Binder design against a Thermoactinomycetaceae acetyltransferase

A histidine on one of the target's strands sits in the middle of the site, with an arginine and a hydrophobic methionine and valine nearby. The target is an acetyltransferase (GNAT) family protein from Thermoactinomycetaceae, or possibly one domain of it, and the binder is an 80-residue miniprotein.

Target: MIQKLDIHNPEIAQKLLDIQIPAYQVEATIIGSTEIPHLQDTVEKIQSSNEMFFGYWEEKSLAGAISFLIESNVVDIHRLVVSPAYFRQGIGAKLLSFLLAKPIRTTKYIVHTGAKNIPAKRLYEKFGFKEIGQMEVAPNLSLSRLEKEVD

Starting binder: MSRLEKVVADAKRDKRSIERHTGRRLKLEREVVDNGKATLLRLIDKETGEVLIEYRVTDKEVWEIAYGKDPGQPHYRSIQ

In silico complex, binder last:
Amino acid sequence: MIQKLDIHNPEIAQKLLDIQIPAYQVEATIIGSTEIPHLQDTVEKIQSSNEMFFGYWEEKSLAGAISFLIESNVVDIHRLVVSPAYFRQGIGAKLLSFLLAKPIRTTKYIVHTGAKNIPAKRLYEKFGFKEIGQMEVAPNLSLSRLEKEVD
Amino acid sequence: MSRLEKVVADAKRDKRSIERHTGRRLKLEREVVDNGKATLLRLIDKETGEVLIEYRVTDKEVWEIAYGKDPGQPHYRSIQ
Repeated sequence: MIQKLDIHNPEIAQKLLDIQIPAYQVEATIIGSTEIPHLQDTVEKIQSSNEMFFGYWEEKSLAGAISFLIESNVVDIHRLVVSPAYFRQGIGAKLLSFLLAKPIRTTKYIVHTGAKNIPAKRLYEKFGFKEIGQMEVAPNLSLSRLEKEVD
Repeated sequence: MSRLEKVVADAKRDKRSIERHTGRRLKLEREVVDNGKATLLRLIDKETGEVLIEYRVTDKEVWEIAYGKDPGQPHYRSIQ
């Protein structure tokens, strides 16, 4: 069901890219922007990252993925994507819950998301993240930084 | 890890996220001010020279001021 993705396998990296593009297109609609650099990601960029990737599998179909970087005892979530074909099945929550249940020695989790991406922010807040601040990073685009501290 | 080291690490995470979400290329610059009592960190767009975020770090607190191309309210937070 949830398994580590071997993104060095180009077939796996391509499957991730295939769900990532439509998921970001839906996000673009939510935030009202057509200029989303995530849509220009490539297999090579995915493979060259130092992130850990985990995928939610429905049989042979990749339905969603989460990726993160661990640095200085902080887990920095870089991606949480769900294929639009699998929306409304709680897959985003299952992926996030899986990450939070892993026995990682960490002091906090951090994630950035579009400030207007209310569904994503509600999901993170449901799992104990708190919005720490917003940053205007381009005309009509602000990012929210959310954090969850660990005892 | 010192307060300054934590803020530098967080600023680098902000840098990576901004670059991913906007396609901008940023640099992080550091300047010691107030006769050594504070450190400023700035995320700067390499192409335009625009300062997107400035962090001010002292022994007691951290302040963030986020700027866009259009003038807006600074965003402030204190990190204990």

All structures and outcomes here come from computed predictions, and none is measured.

The binder's first helix makes most of the starting contacts. Its Asp14 hydrogen-bonds to that histidine, His112, and forms a salt bridge with target Arg145, while its Ile18 lies against target Met135 and Val137. Each variant is made from the best design so far and compared with it. Replacements are always in the binder.

1. Q: What follows from changing Arg20 to Asp in the first helix and Glu64 to Asp in the fourth strand? A: The variant ranks far worse. Arg20 originally rests on target His78, and Glu64 pairs with target Arg145. Reversing one charge and shortening the other side chain could disrupt both contacts, but the new complex is too uncertain to show this.

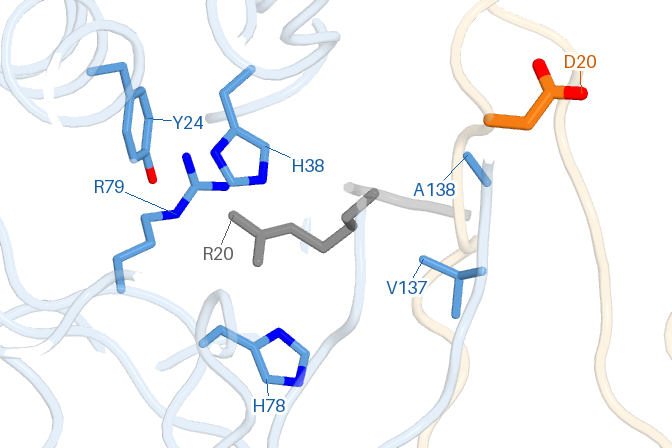
Arg20 to Asp, laid onto the earlier pose near target His38 and His78, with the old side chain gray, the new one orange and target residues blue. Dashes in these pictures mark polar contacts in a single prediction; the description keeps to bonds found in a majority of the models.

2. Q: Suppose helix residue Ile18 changes to Tyr, again with Glu64 to Asp? A: The modelled interaction gets much weaker, and no reliable placement emerges. A large ring may not fit where isoleucine meets target Met135 and Val137. However, Asp64 is common to both variants so far and could account for either loss.

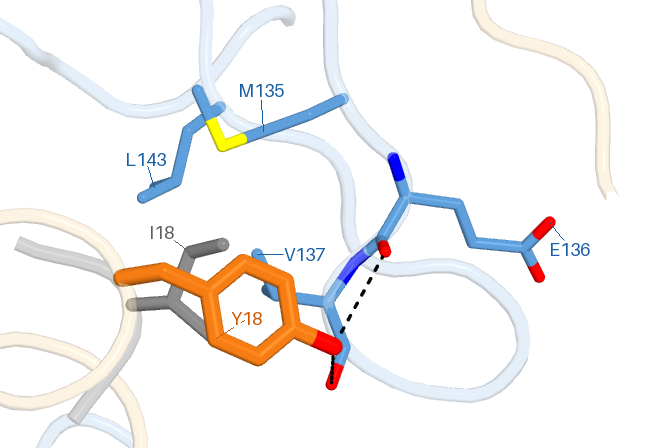
Ile18 to Tyr beside target Met135 and Val137.

3. Q: How do Leu52 to Tyr in the third strand and Gly68 to His in a loop fare? A: Together they rank far worse. The original residues only graze target Val137 and Glu136, respectively. Added bulk or lost glycine flexibility might matter, but these faint contacts do not explain the result, and the new pose is unreliable.

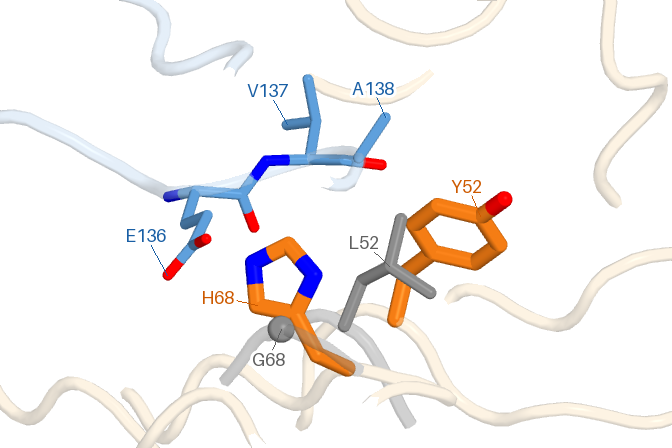
Leu52 to Tyr and Gly68 to His near target Glu136 and Val137.

4. Q: What about Asp14 to Glu in the helix and Gln80 to Asn at the chain's end? A: This variant ranks better and becomes the best design so far. Glu14 keeps the bonds to target His112 and Arg145 and also nestles against the histidine, plausibly thanks to its extra methylene. Binder Asp10 switches its salt bridge from target Lys108 to Arg145 and leaves the like-charged Glu147, while binder His21 loses target His38. Neither residue at position 80 makes a lasting contact, which suggests, without proving, that Glu14 drives the gain.

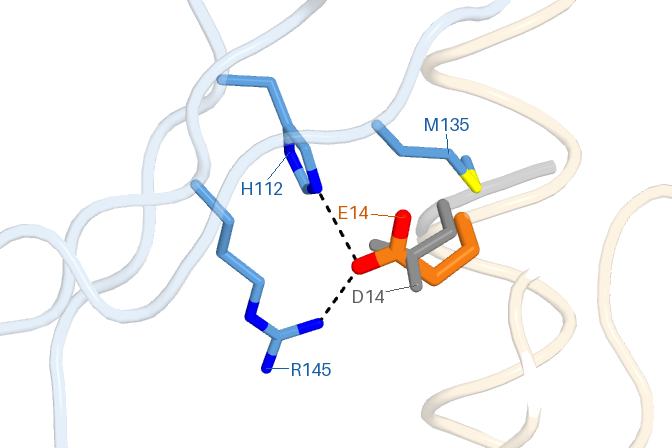
Asp14 to Glu with target His112, Met135 and Arg145.

5. Q: What happens with Thr39 to Val in the second strand and Ile53 to Leu in the third? A: The modelled interaction weakens sharply. The binder shifts, and Leu53 only brushes target Met135, where isoleucine sits snugly. Side-chain shape may matter here, although Val39, which like threonine has no lasting target contact, could act through the fold.

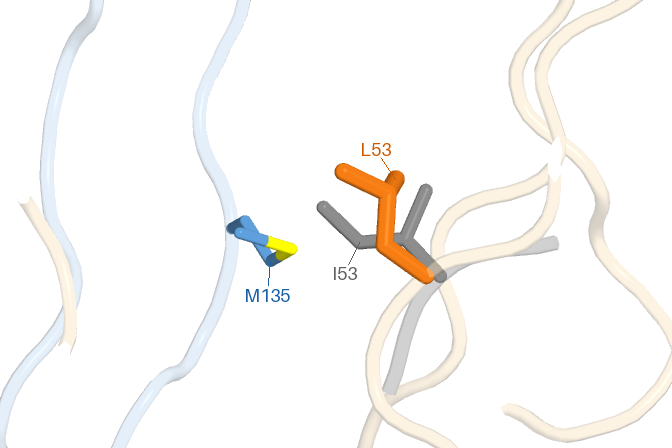
Ile53 to Leu next to target Met135.

6. Q: Where do Ser17 to Ala in the helix and Ala66 to Ser in a loop leave the design? A: It ranks about the same, and neither replacement is kept. Position 17 still touches target His112, and position 66 still touches Met135. Removing one hydroxyl and adding another seems tolerable, though opposing effects could cancel.

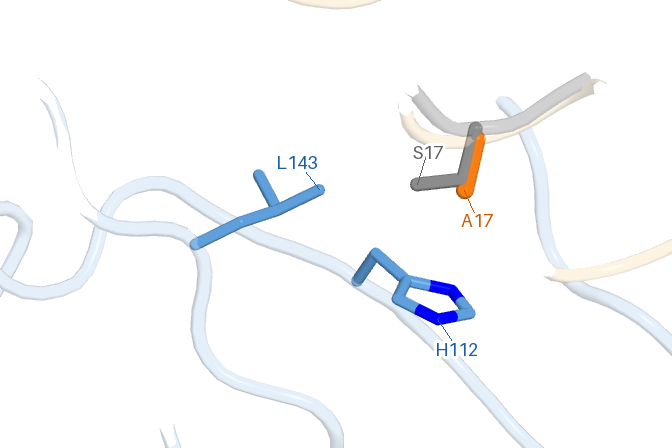
Ser17 to Ala near target His112 and Leu143.

7. Q: How does the design respond to His21 to Gln in the helix and Lys69 to His in a loop? A: It ranks far worse, with no dependable pose. In the best design so far, His21 lies against target His112 and Leu143, and Lys69 rests on target Gln134 and hydrogen-bonds to its backbone. Glutamine lacks the flat ring and histidine lacks lysine's reach, so either could be responsible.

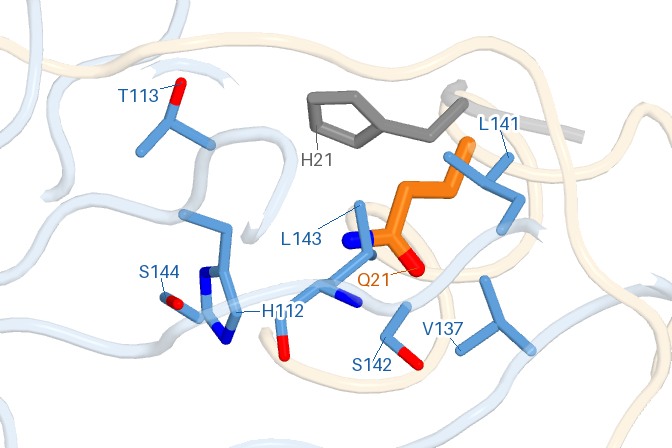
His21 to Gln, laid onto the earlier pose near target His112 and Leu143.

8. Q: What if the helix takes Glu19 to Ile and Arg20 to Ser? A: The predicted interaction becomes far weaker and its geometry uncertain. Glu19 merely skims target Pro37, whereas Arg20 both leans on and hydrogen-bonds to target His78. With variant 1, this suggests that position 20 needs a long side chain, though neither variant changes it alone.

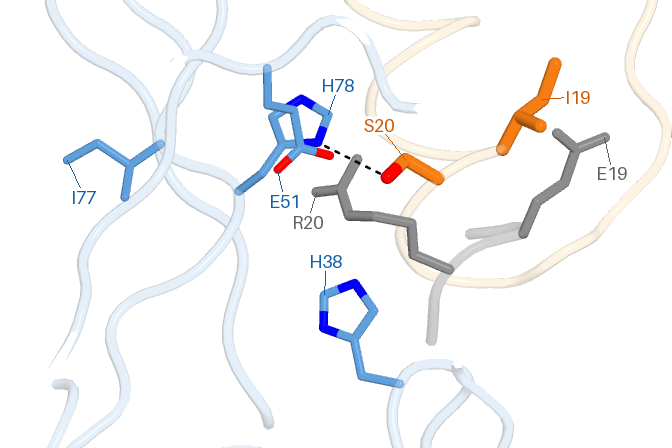
Glu19 to Ile and Arg20 to Ser near target His38 and His78.

9. Q: What do the loop replacements Ala66 to Phe and Lys69 to Ile do? A: The variant ranks worse. Phe66 still meets target Met135. Ile69 trades Gln134 for contacts along target Glu136 through Pro139, including a hydrogen bond between its backbone and that of Glu136. Binder Asp70 now approaches that same glutamate, and repulsion may offset the added contact.

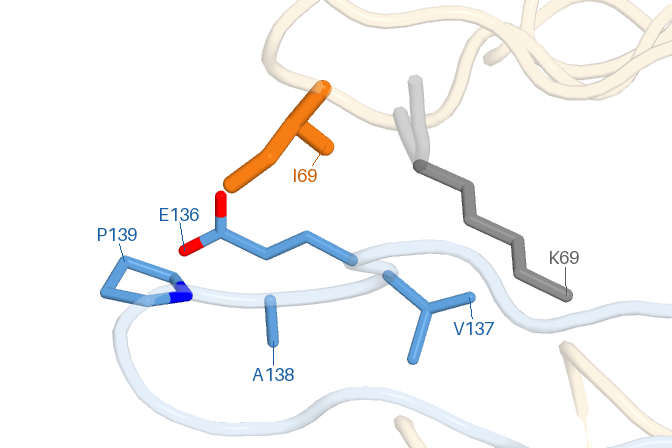
Lys69 to Ile along target Glu136 through Pro139, with the old binder laid onto the new pose.

10. Q: What comes of pairing Ser17 to Ala with Ile65 to Thr in a loop? A: The modelled interaction gets stronger, and both replacements carry forward. Ala17 stays against target His112, and position 65 has no persistent target contact before or after. However, binder Tyr67 now settles onto target Gly133, Gln134 and Met135. Since Ala17 brings no net gain in variant 6, Thr65 may help by repositioning the loop, though it is never tested alone.

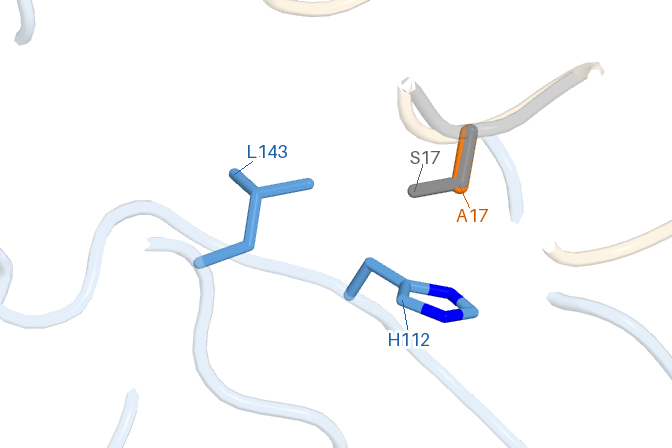
Ser17 to Ala beside target His112 and Leu143.

11. Q: How do His21 to Tyr and, at the chain's end, Asn80 to Gln compare? A: They rank worse. Tyr21 keeps target Leu143, reaches Glu27, Ile31, His38 and Thr113, and hydrogen-bonds to Glu27. Binder Arg13 also gains target Asp76. But binder Tyr67 loses its hold on target Gly133 through Met135, and Gln80 gives up asparagine's faint contacts. Gains along the helix may come at the loop's expense.

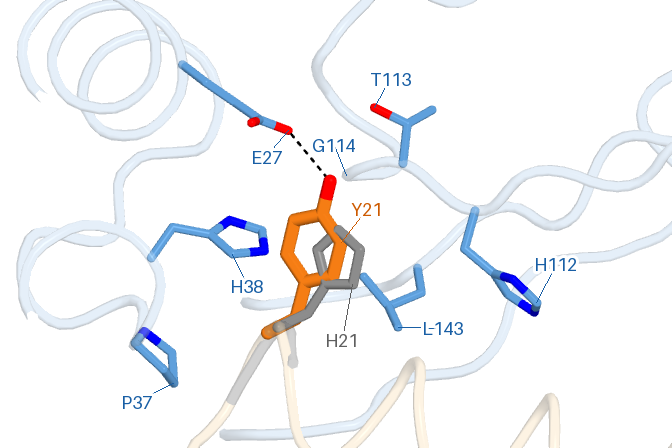
His21 to Tyr among target Glu27, His38, Thr113 and Leu143.

12. Q: What is the effect of Asp10 to Ala and Arg13 to Val, both in the helix? A: The modelled interaction weakens. Ala10 cannot form the salt bridge to target Arg145. Val13 keeps target Ile110 but loses Val74 and the hydrogen bond to the Glu71 backbone. Binder Arg16 gains a contact with target Leu69, apparently too little to make up for these losses.

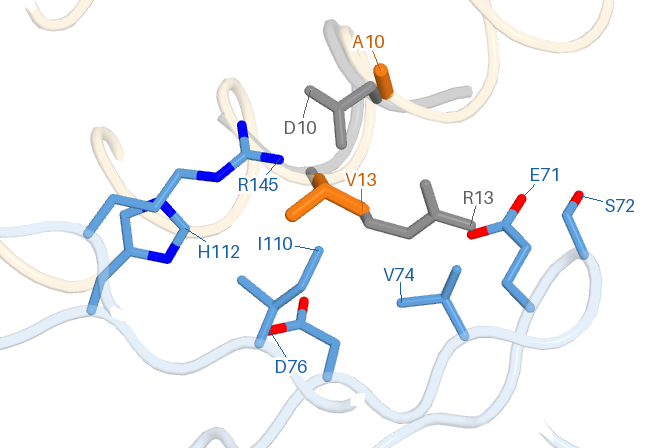
Asp10 to Ala and Arg13 to Val with target Glu71, Val74, Ile110 and Arg145.

13. Q: What about Glu19 to Arg with Asn80 to Asp? A: The ranking is essentially unchanged, and neither is adopted. Position 19 still only skims target Pro37, Asp80 makes no lasting contact, and binder Ile18 loses target Met135. Both replacements lie at the interface's margin, which may explain why their charges make little net difference.

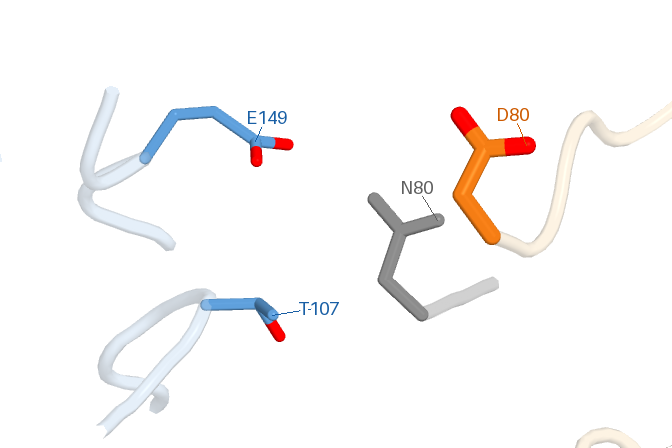
Asn80 to Asp near target Thr107 and Glu149.

14. Q: How does Arg13 to Glu fare alongside Asn80 to Gln? A: It ranks far worse, and the binder cannot be placed reliably. Glutamate cannot donate arginine's hydrogen bond to the target Glu71 backbone, and it brings negative charge toward an acidic patch. That seems the likelier cause, since Asn80 makes only glancing contacts and the starting design docks with Gln80.

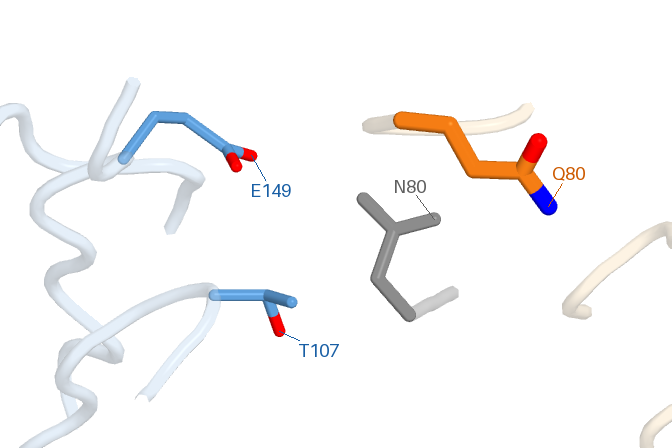
Asn80 to Gln, laid onto the earlier pose near target Thr107 and Glu149.

15. Q: What results from Glu14 to Asp with Ala66 to Ser? A: The modelled interaction gets weaker. Asp14 still bonds to target His112 and Arg145, but now rests on Met135 and Arg145 instead of the histidine. Binder Asp10 returns to target Lys108, and binder Glu64 pairs with Arg145. Ser66 slips off target Met135, and binder Tyr67 loses Gly133 and Gln134. This fits the preference for glutamate suggested by variant 4, though Ser66 may contribute.

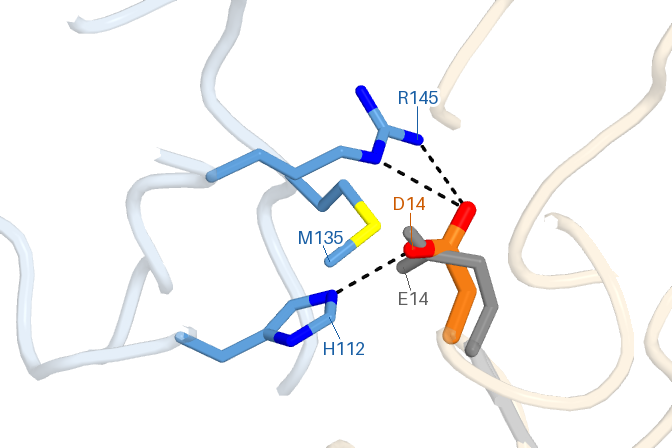
Glu14 to Asp with target His112, Met135 and Arg145.

16. Q: What follows from Ala17 to Leu and the loop replacement Tyr67 to His? A: The variant ranks far worse, leaving no trustworthy pose. Leucine may crowd target His112, where alanine and serine both fit. Histidine may also cover less of the surface that Tyr67 spans, from target Gly133 through Met135 to Arg145.

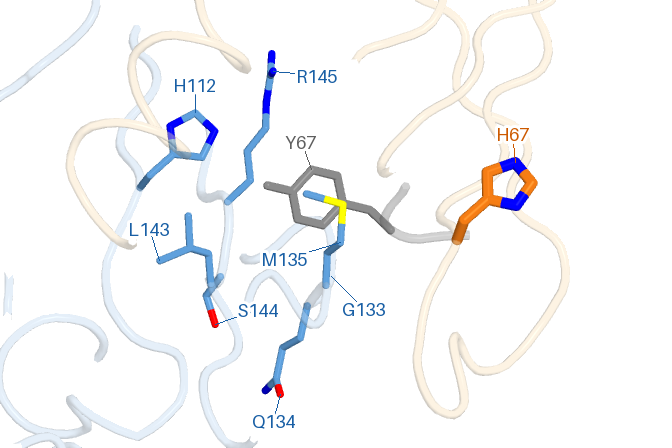
Tyr67 to His, laid onto the earlier pose near target Gly133, Gln134, Met135 and Arg145.

The best design overall is variant 10, carrying Asp14 to Glu, Ser17 to Ala, Ile65 to Thr and Gln80 to Asn. It ranks far better than the start and has a confidently predicted interface.

Final binder: MSRLEKVVADAKREKRAIERHTGRRLKLEREVVDNGKATLLRLIDKETGEVLIEYRVTDKEVWETAYGKDPGQPHYRSIN

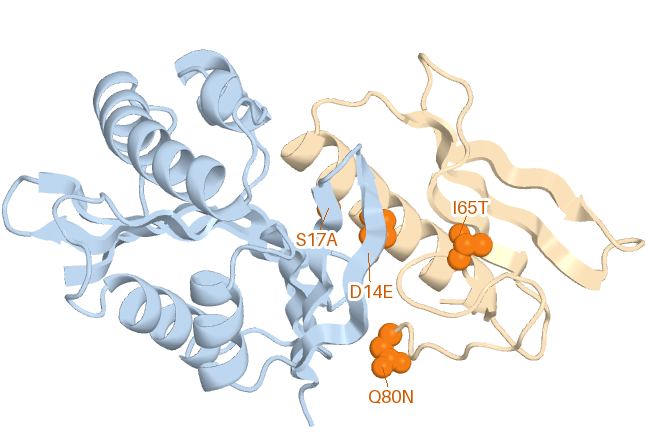
The final complex, with the target pale blue, the binder pale orange and side chains that differ from the start as orange spheres.

Because the replacements come in pairs, the lessons for single positions are inferences. The predictions favor a helix with acidic residues at binder positions 10 and 14 facing target Arg145, with Glu14 also reaching His112 and a small residue at 17 beside it. They favor arginines at 13 and 16 for target Glu71, another at 20 for His78, and histidine at 21 against Leu143. Target Met135 and Val137 suit nonpolar contact from binder Ile18, Thr22, Ile53 and Ala66, with Tyr67 covering the target's Gly133 to Met135 stretch. The predictions argue against short or acidic side chains at 13 and 20, added bulk at 17 and 18, acids near target Glu136, and new contacts that come at the cost of those made by Tyr67.